An exposed patch on a helical protein poses an awkward chemical problem: a binder must cover its hydrophobic side chains while accommodating the charges and backbone groups around them. Here the target was an IclR-type helix-turn-helix domain protein from Bacillota, and the binder was a nanobody. All structures and changes in binding described below were computational predictions, not observations.

Target: MRMQTLSASSIRYLITMHSLSGERGMRCVDIARALHVTKPSVYRMMEALSDKALVQKEKYGMVFLTENGRELAVRYSAYYEIIFRFLCREFALPPEDAGNAVFALLAGISDERIGSMCEIMRDMS

Starting nanobody: QVQLQESGGGLEQAGDSLRLSCAASGLTDSILNMGWFRQAPGKEREFVAYINLMLGIIYYTNSVKGRFTISRDNAKNTVYLQMNSLKPEDTAVYYCARGRGLSGVIREENYEYWGQGTQVTVSS

Computed backbone of the complex, before any changes:
Amino acid sequence: MRMQTLSASSIRYLITMHSLSGERGMRCVDIARALHVTKPSVYRMMEALSDKALVQKEKYGMVFLTENGRELAVRYSAYYEIIFRFLCREFALPPEDAGNAVFALLAGISDERIGSMCEIMRDMS
Amino acid sequence: QVQLQESGGGLEQAGDSLRLSCAASGLTDSILNMGWFRQAPGKEREFVAYINLMLGIIYYTNSVKGRFTISRDNAKNTVYLQMNSLKPEDTAVYYCARGRGLSGVIREENYEYWGQGTQVTVSS
């Protein structure tokens, strides 16, 4: 399967949904509160992610990560942690700047390249 | 070794406010993902609030939304739980905990370090 380029915002949603997932999925209102965005913005993002088969919408405003969505969210979460810690530790970036930089990297570079970078960063630790 | 120490518990009346603190030591990469849990007598420990500065996420269990605020002070490696409009059902031992990673943060098994707890008692 060819990996689609995801926006930084999409990746942030996936990581956040994975982080807060329970057995019952998540309500769109809970996602909106966690990310400090509006409910219409969440609905639009859920539609976009559903079109990519990464989330599944259910009744009563519930959403779930699909198996593919969960696999991406787990992978991006691991990359995020490695890169974030590296930037804060080695370059003394403030957390907000480090976070912005990580999302830019995840959105701008292929998944294979990010994986290779993370291997190098982990070895330098 | 990583150690977490809660403080600020006490006896309050319904409607009062109280601020809990969780001081972390032994961490070099700061307290990036922290949760508060509570356990009332005879009940299972339950999730209260979560803060993650890597992602900029703050999340609360439904029963405390609008009343409790979690925050942190990086310089002091301390996480706070501001508890306003206290109710008798908030009576519990409150624990802070450090998450292992970014997954499943409402589930206590995903937390690797725990404080000893601080008692909060709210009378009617």
């Amino acid at each position: 399967m060819r990996m689609q380029t995801l926006s930084a915002s999409s990746i942030r949603y996936l990581i956040t949904m994975h982080s807060l997932s329970g057995e019952r999925g998540m309500r769109c209102v809970d996602i909106a509160r966690a990310l400090h965005v509006t409910k219409p913005s969440v609905y639009r993002m859920m539609e976009a992610l559903s079109d990519k088969a990464l989330v599944q919408k259910e009744k009563y405003g519930m959403v779930f990560l699909t198996e593919n969505g969960r696999e991406l969210a787990v992978r991006y979460s691991a990359y995020y942690e490695i890169i974030f810690r590296f930037l804060c530790r080695e370059f003394a970036l403030p957390p907000e700047d480090a976070g912005n930089a990580v999302f830019a990297l995840l959105a701008g570079i292929s998944d294979e390249r990010i994986g290779s970078m993370c291997e190098i960063m982990r070895d330098m630790s | 070794q990583v150690q977490l120490q809660e403080s600020g518990g006490g006896l309050e009346q319904a409607g009062d406010s109280l601020r809990l603190s969780c001081a972390a030591s032994g961490l070099t990469d700061s307290i990036l993902n922290m949760g508060w849990f509570r356990q009332a007598p005879g009940k299972e420990r339950e999730f209260v609030a979560y803060i993650n500065l890597m992602l900029g996420i703050i999340y609360y269990t439904n029963s405390v939304k609008g009343r409790f605020t979690i925050s942190r002070d990086n310089a002091k490696n301390t996480v706070y739980l501001q508890m306003n409009s206290l109710k008798p059902e908030d009576t519990a031992v409150y624990y802070c905990a450090r998450g292992r990673g970014l997954s499943g943060v409402i589930r206590e098994e995903n937390y690797e370090y725990w404080g000893q707890g601080t008692q909060v008692t709210v009378s009617s």

Numbering runs sequentially along each chain, without an antibody scheme. Substitutions are always in the binder, and the contact partners named for them belong to the target. Each variant was built on, and compared with, the best design so far, called the incumbent.

At the start, CDR1 lay beside target Phe84 and Arg85, and CDR2 reached from Ile15 and Tyr80 to Leu20. CDR3 made backbone hydrogen bonds to target Ser19 and Glu81.

## Variant 1

The substitutions were leucine 55 to phenylalanine in CDR2, with leucine 102 to phenylalanine and valine 105 to isoleucine in CDR3. Leu55 had rested against Ile15 and Tyr80. Leu102 had contacted Ser77 and Glu81, with backbone hydrogen bonds to Ser19 and Glu81, and Val105 had paired backbones with Ser19.

The variant ranked lower. Phe55 kept its neighbours, but Phe102 lost Ser77 and the Glu81 bond, and Ile105 lost the pairing. The extra bulk may have unseated CDR3.

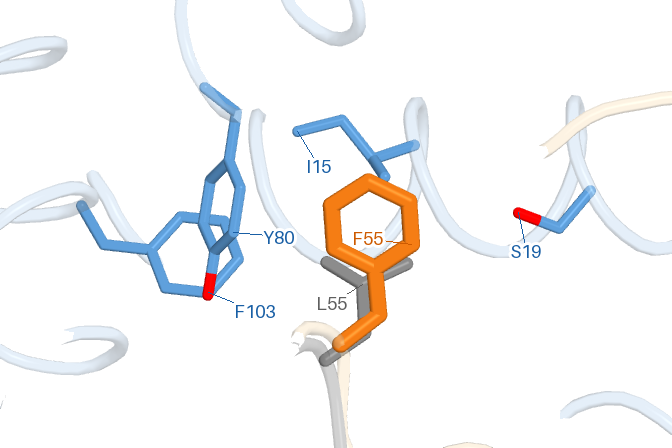
Leucine 55 to phenylalanine beside target Ile15 and Tyr80, with the old side chain gray, the new one orange and target residues blue. Only one of the repeated predictions is pictured each time, with dashes for its possible hydrogen bonds; the description keeps to bonds found in a majority of the models.

## Variant 2

Two CDR3 residues changed: glycine 104 to asparagine and isoleucine 106 to leucine. Gly104 had paired backbones with Ser19, and Ile106 had lain against Gly22.

Predicted affinity increased, making this the incumbent. Asn104 kept the pairing and added a hydrogen bond to the Gly22 backbone, while Leu106 settled against Leu20. Either the new bond or the better hydrophobic match could have been responsible.

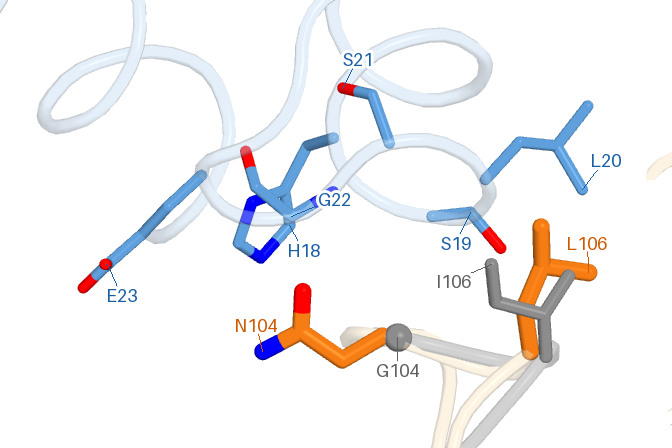
Glycine 104 to asparagine and isoleucine 106 to leucine, with target Ser19, Leu20 and Gly22.

## Variant 3

Serine 30 to phenylalanine, at a CDR1 position without a lasting contact, accompanied leucine 106 to aspartate, at the contact with Leu20.

By the model, this variant was less likely to bind. Phe30 reached Cys88 and Pro95, and Asp106 formed a salt bridge with Arg24 but left Leu20. An exposed ion pair may have been poor compensation for hydrophobic packing.

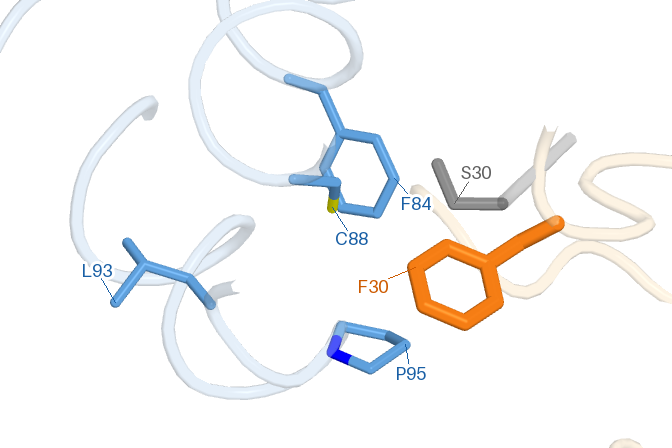
Serine 30 to phenylalanine, with target Phe84, Cys88 and Pro95.

## Variant 4

Serine 30 to phenylalanine returned, with isoleucine 31 to alanine and leucine 102 to proline. Neither CDR1 residue had a consistent partner, whereas Leu102 engaged Ser19, Ser77 and Glu81.

Predicted affinity decreased. This time Phe30 found no partner, and Ala31 only grazed Phe84. Pro102 kept just the Ser19 bond, plausibly because proline has neither a backbone NH nor leucine's reach.

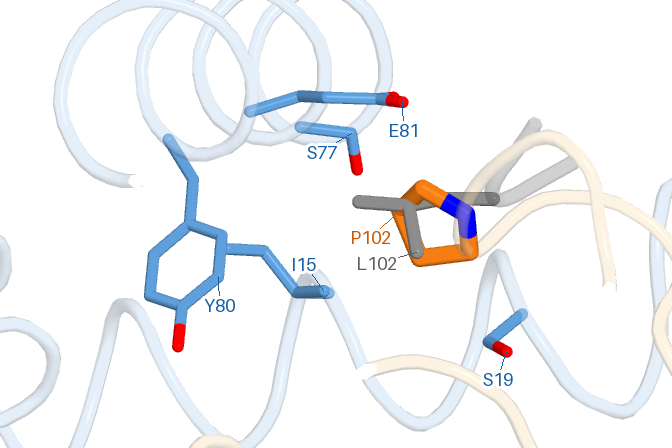
Leucine 102 to proline, with target Ser19, Ser77 and Glu81.

## Variant 5

This variant combined tyrosine 59 to phenylalanine in CDR2 with leucine 102 to arginine. Tyr59 had leaned on Leu20, and Leu102 on Ser77 and Glu81.

It ranked far lower, and the model could not place the nanobody reliably, leaving no contacts to interpret. A charged group in leucine's place seemed the likelier disturbance, despite the nearby Glu81, but the two substitutions were not separated.

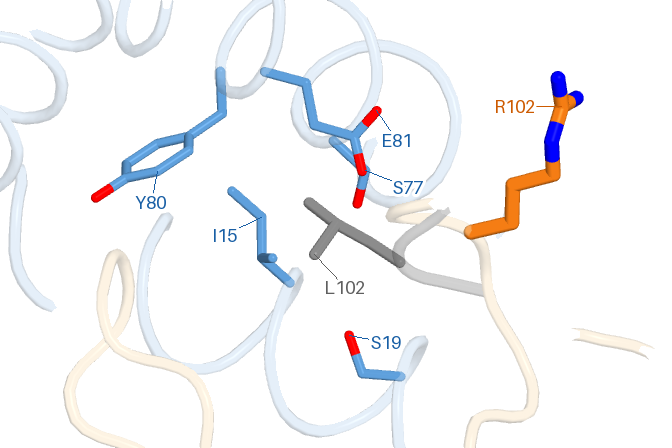
Leucine 102 to arginine, with target Ile15, Ser77, Tyr80 and Glu81.

## Variant 6

Glycine 56 to glutamine in CDR2 came with serine 103 to glutamine and leucine 106 to isoleucine. Gly56 had skimmed Ala34 and His36, Ser103 had hydrogen-bonded to His18, and Leu106 had contacted Leu20.

The model judged binding less likely. Gln56 stayed peripheral, Gln103 lost the His18 bond, and Ile106 only brushed Leu20. Glutamine was probably too long to reproduce serine's close approach.

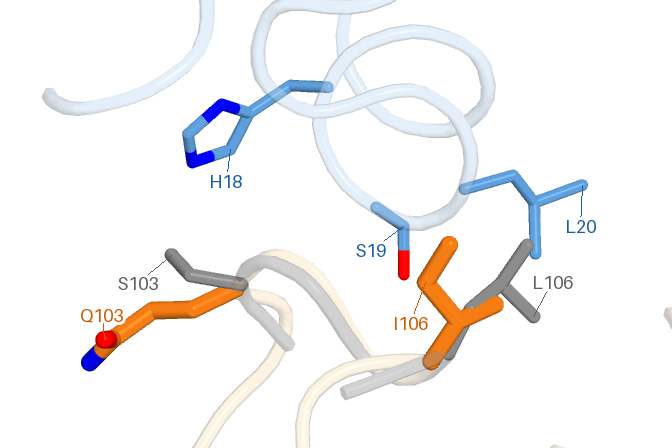
Serine 103 to glutamine and leucine 106 to isoleucine, with target His18, Ser19 and Leu20.

## Variant 7

The substitutions were leucine 55 to serine, asparagine 104 to isoleucine and leucine 106 to isoleucine. In the incumbent, Leu55 covered Ile15 and Tyr80 and made a backbone hydrogen bond to Arg12. Asn104 bonded to Ser19 and Gly22, and Leu106 met Leu20.

Predicted affinity decreased sharply, and no dependable complex emerged. Serine could have left a hydrophobic patch uncovered, while two beta-branched residues could have constrained the CDR3 backbone.

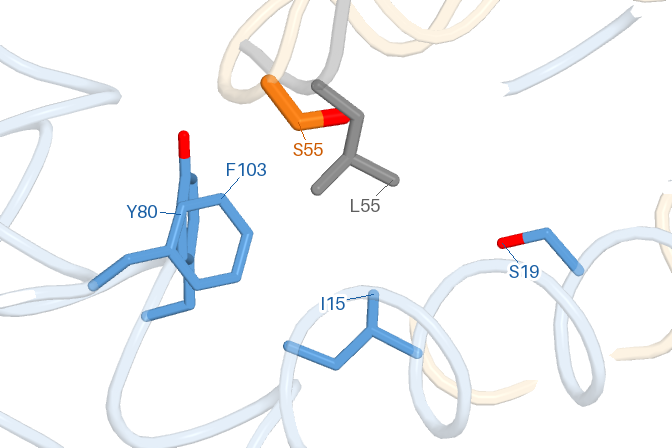
Leucine 55 to serine, with target Ile15, Tyr80 and Phe103.

## Variant 8

Three substitutions fell in CDR2: leucine 55 to phenylalanine, isoleucine 58 to glutamate and tyrosine 59 to valine. The old residues had touched Ile15, Tyr80 and Arg12 (Leu55), Ala34 faintly (Ile58) and Leu20 (Tyr59).

The combination ranked lower. Phe55 spread onto Arg12 and Thr16 but lost its backbone bond to Arg12, while Glu58 and Val59 kept their predecessors' partners. With gains and losses elsewhere too, the contacts gave no clear explanation.

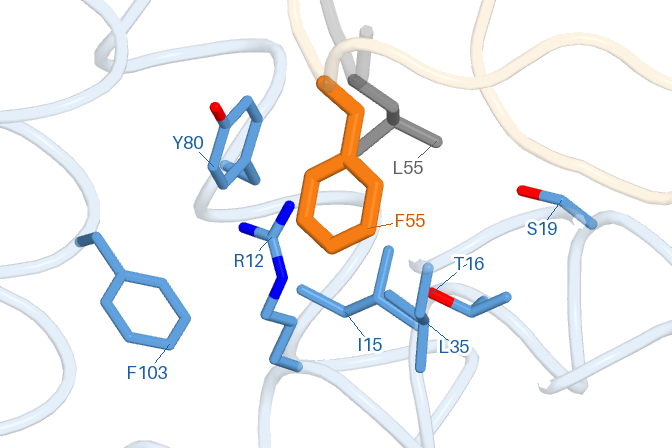
Leucine 55 to phenylalanine, with target Arg12, Ile15, Thr16 and Tyr80.

## Variant 9

Isoleucine 57 to leucine and isoleucine 58 to threonine joined asparagine 104 to isoleucine. Ile57 had sat against Thr16 and Leu20, Ile58 had grazed Ala34, and Asn104 had bonded to Ser19 and Gly22.

This variant was far less likely to bind, by the model. Leu57 shifted to Ala34, and Thr58 remained marginal. Ile104 lost both hydrogen bonds, and the binder's Ser103 let go of His18. Branching next to the backbone may have spoiled this segment's fit, although CDR2 had lost packing as well.

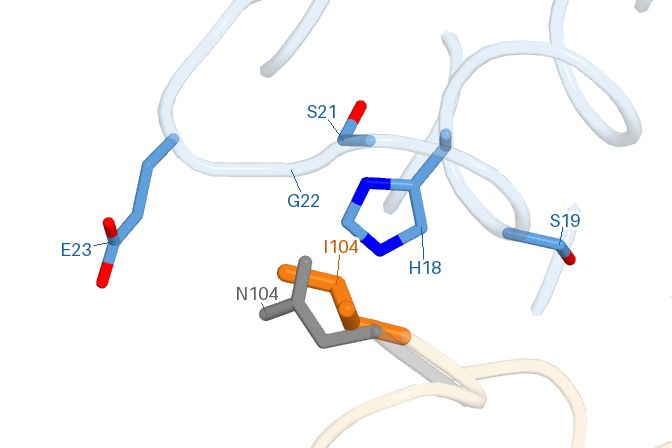
Asparagine 104 to isoleucine, with target His18, Ser19 and Gly22.

## Variant 10

Serine 103 to threonine was paired with leucine 106 to isoleucine, at the contacts with His18 and Leu20 respectively.

Predicted affinity decreased. Thr103 preserved the His18 interactions, but Ile106 again made only glancing contact with Leu20, and the binder's Asn104 lost its Gly22 bond. Suspicion therefore fell mainly on position 106.

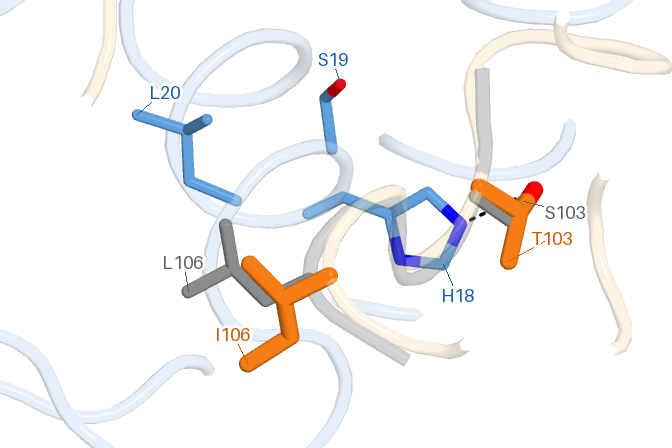
Serine 103 to threonine and leucine 106 to isoleucine, with target His18, Ser19 and Leu20.

## Variant 11

Aspartate 29 to glutamate in CDR1 came with glycine 101 to serine and leucine 102 to methionine. Asp29, originally salt-bridged to Arg85, had no stable partner in the incumbent. Gly101 skimmed Glu81, and Leu102 engaged Ser19, Ser77 and Glu81.

The variant ranked higher and became the incumbent. Glu29 restored the salt bridge, and the binder's Leu32 also met Arg85. Ser101 remained marginal, while Met102 kept leucine's contacts and added Tyr80. Glutamate's longer reach and methionine's flexibility were both plausible contributors.

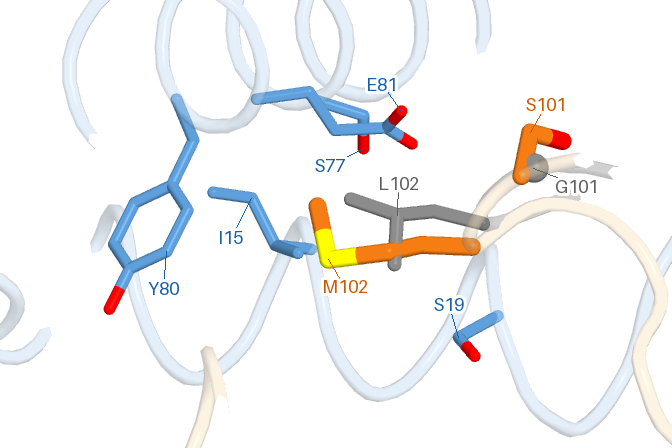
Leucine 102 to methionine and glycine 101 to serine, with target Ser77, Tyr80 and Glu81.

## Variant 12

Methionine 102 to leucine was combined with leucine 106 to isoleucine. Met102 had engaged Ser19, Ser77, Tyr80 and Glu81, and Leu106 had lain against Leu20.

By the model, binding became less likely. Leu102 reproduced all of methionine's contacts, so reaching Tyr80 did not require methionine. Ile106 once more slipped from Leu20, suggesting that leucine's shape mattered there, though small losses elsewhere may have contributed.

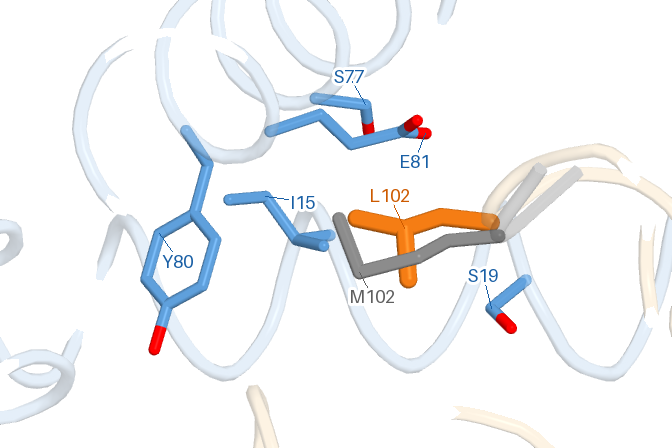
Methionine 102 to leucine, with target Ser19, Ser77, Tyr80 and Glu81.

## Variant 13

Isoleucine 58 to valine and serine 101 to tyrosine altered two residues that only brushed the target, at Ala34 and Glu81 respectively.

Predicted affinity decreased steeply. Val58 behaved like isoleucine, and Tyr101 found no lasting partner. The binder's Met102 lost Glu81 and its Ser103 lost the His18 bond, so the large ring may have displaced its neighbours in the loop.

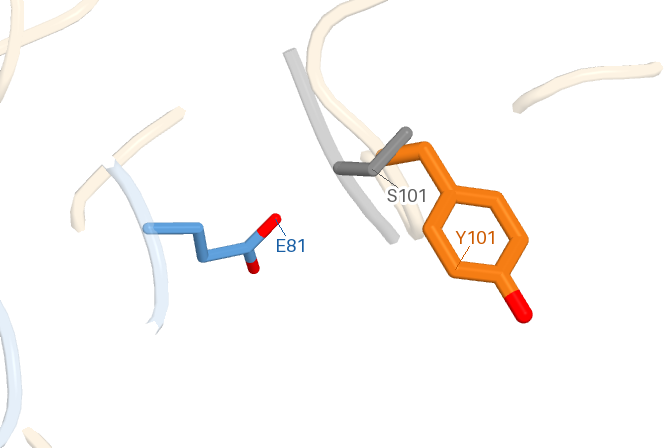
Serine 101 to tyrosine, with target Glu81.

## Variant 14

Leucine 55 to tryptophan accompanied asparagine 104 to glutamine. Leu55 had engaged Arg12, Ile15 and Tyr80, and Asn104 had bonded to Ser19 and Gly22.

The pair ranked far lower, with no trustworthy binding geometry. Tryptophan may have been too large for the space by Ile15 and Tyr80, but glutamine could not be excluded as the cause.

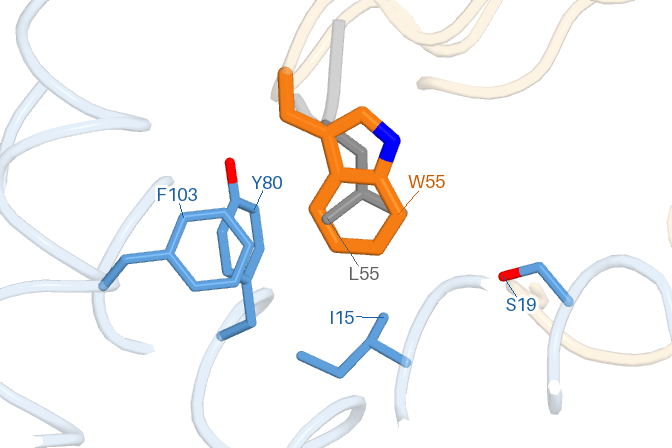
Leucine 55 to tryptophan, with target Ile15, Tyr80 and Phe103.

## Variant 15

Tyrosine 59 to phenylalanine was tried with asparagine 104 to leucine. Tyr59 had rested on Leu20, while Asn104 held its bonds to Ser19 and Gly22.

The model made this variant more likely to bind, and it became the incumbent. Phe59 contacted both Leu20 and Asp30. Leu104 gave up the Gly22 bond but lay against His18 and paired backbones with both His18 and Ser19. That closer fit may have outweighed the loss of Glu81 by the binder's Met102. Phenylalanine's presence here also pointed toward arginine as the trouble in variant 5.

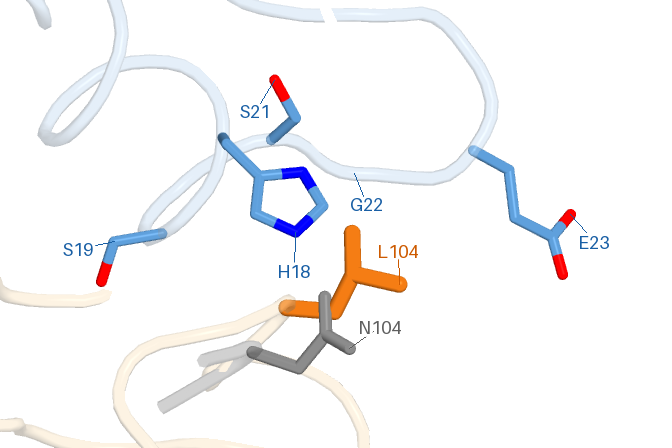
Asparagine 104 to leucine, with target His18, Ser19 and Gly22.

## The resulting design

Variant 15 was the best overall, ranking far above the start with a confidently predicted interface. It carried Glu29, Phe59, Ser101, Met102, Leu104 and Leu106.

Final nanobody: QVQLQESGGGLEQAGDSLRLSCAASGLTESILNMGWFRQAPGKEREFVAYINLMLGIIFYTNSVKGRFTISRDNAKNTVYLQMNSLKPEDTAVYYCARGRSMSLVLREENYEYWGQGTQVTVSS

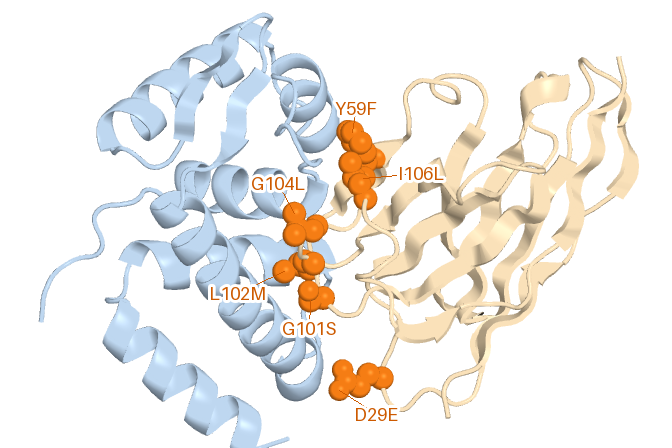
The final complex, with the target pale blue, the binder pale orange and side chains that differ from the start as orange spheres.

## What the predictions favored

No substitution was tested alone, so these preferences are inferences. The predictions favored a CDR3 whose backbone paired with target His18 and Ser19. That went with a small hydroxyl side chain at binder position 103 for His18, and leucine at 104, where asparagine also served. Methionine or leucine at 102 fitted against target Ser77 and Tyr80.

Hydrophobic cover came from binder Met54 over target Tyr80 and Phe84, Leu55 over Ile15 and Tyr80, and Tyr50, Ile57, Phe59 and Leu106 around Leu20. At the edges, binder Glu29 paired with target Arg85, and framework Lys65 with target Asp30.

The predictions argued against serine or aromatics at binder position 55, a bulky ring at 101, and phenylalanine, proline or arginine at 102. Glutamine at 103 or 104, isoleucine at 104 through 106, and aspartate at 106 also appeared only in lower-ranked variants. Overall, the model preferred moderately sized hydrophobic side chains that left the CDR3 backbone free to hydrogen-bond to the target.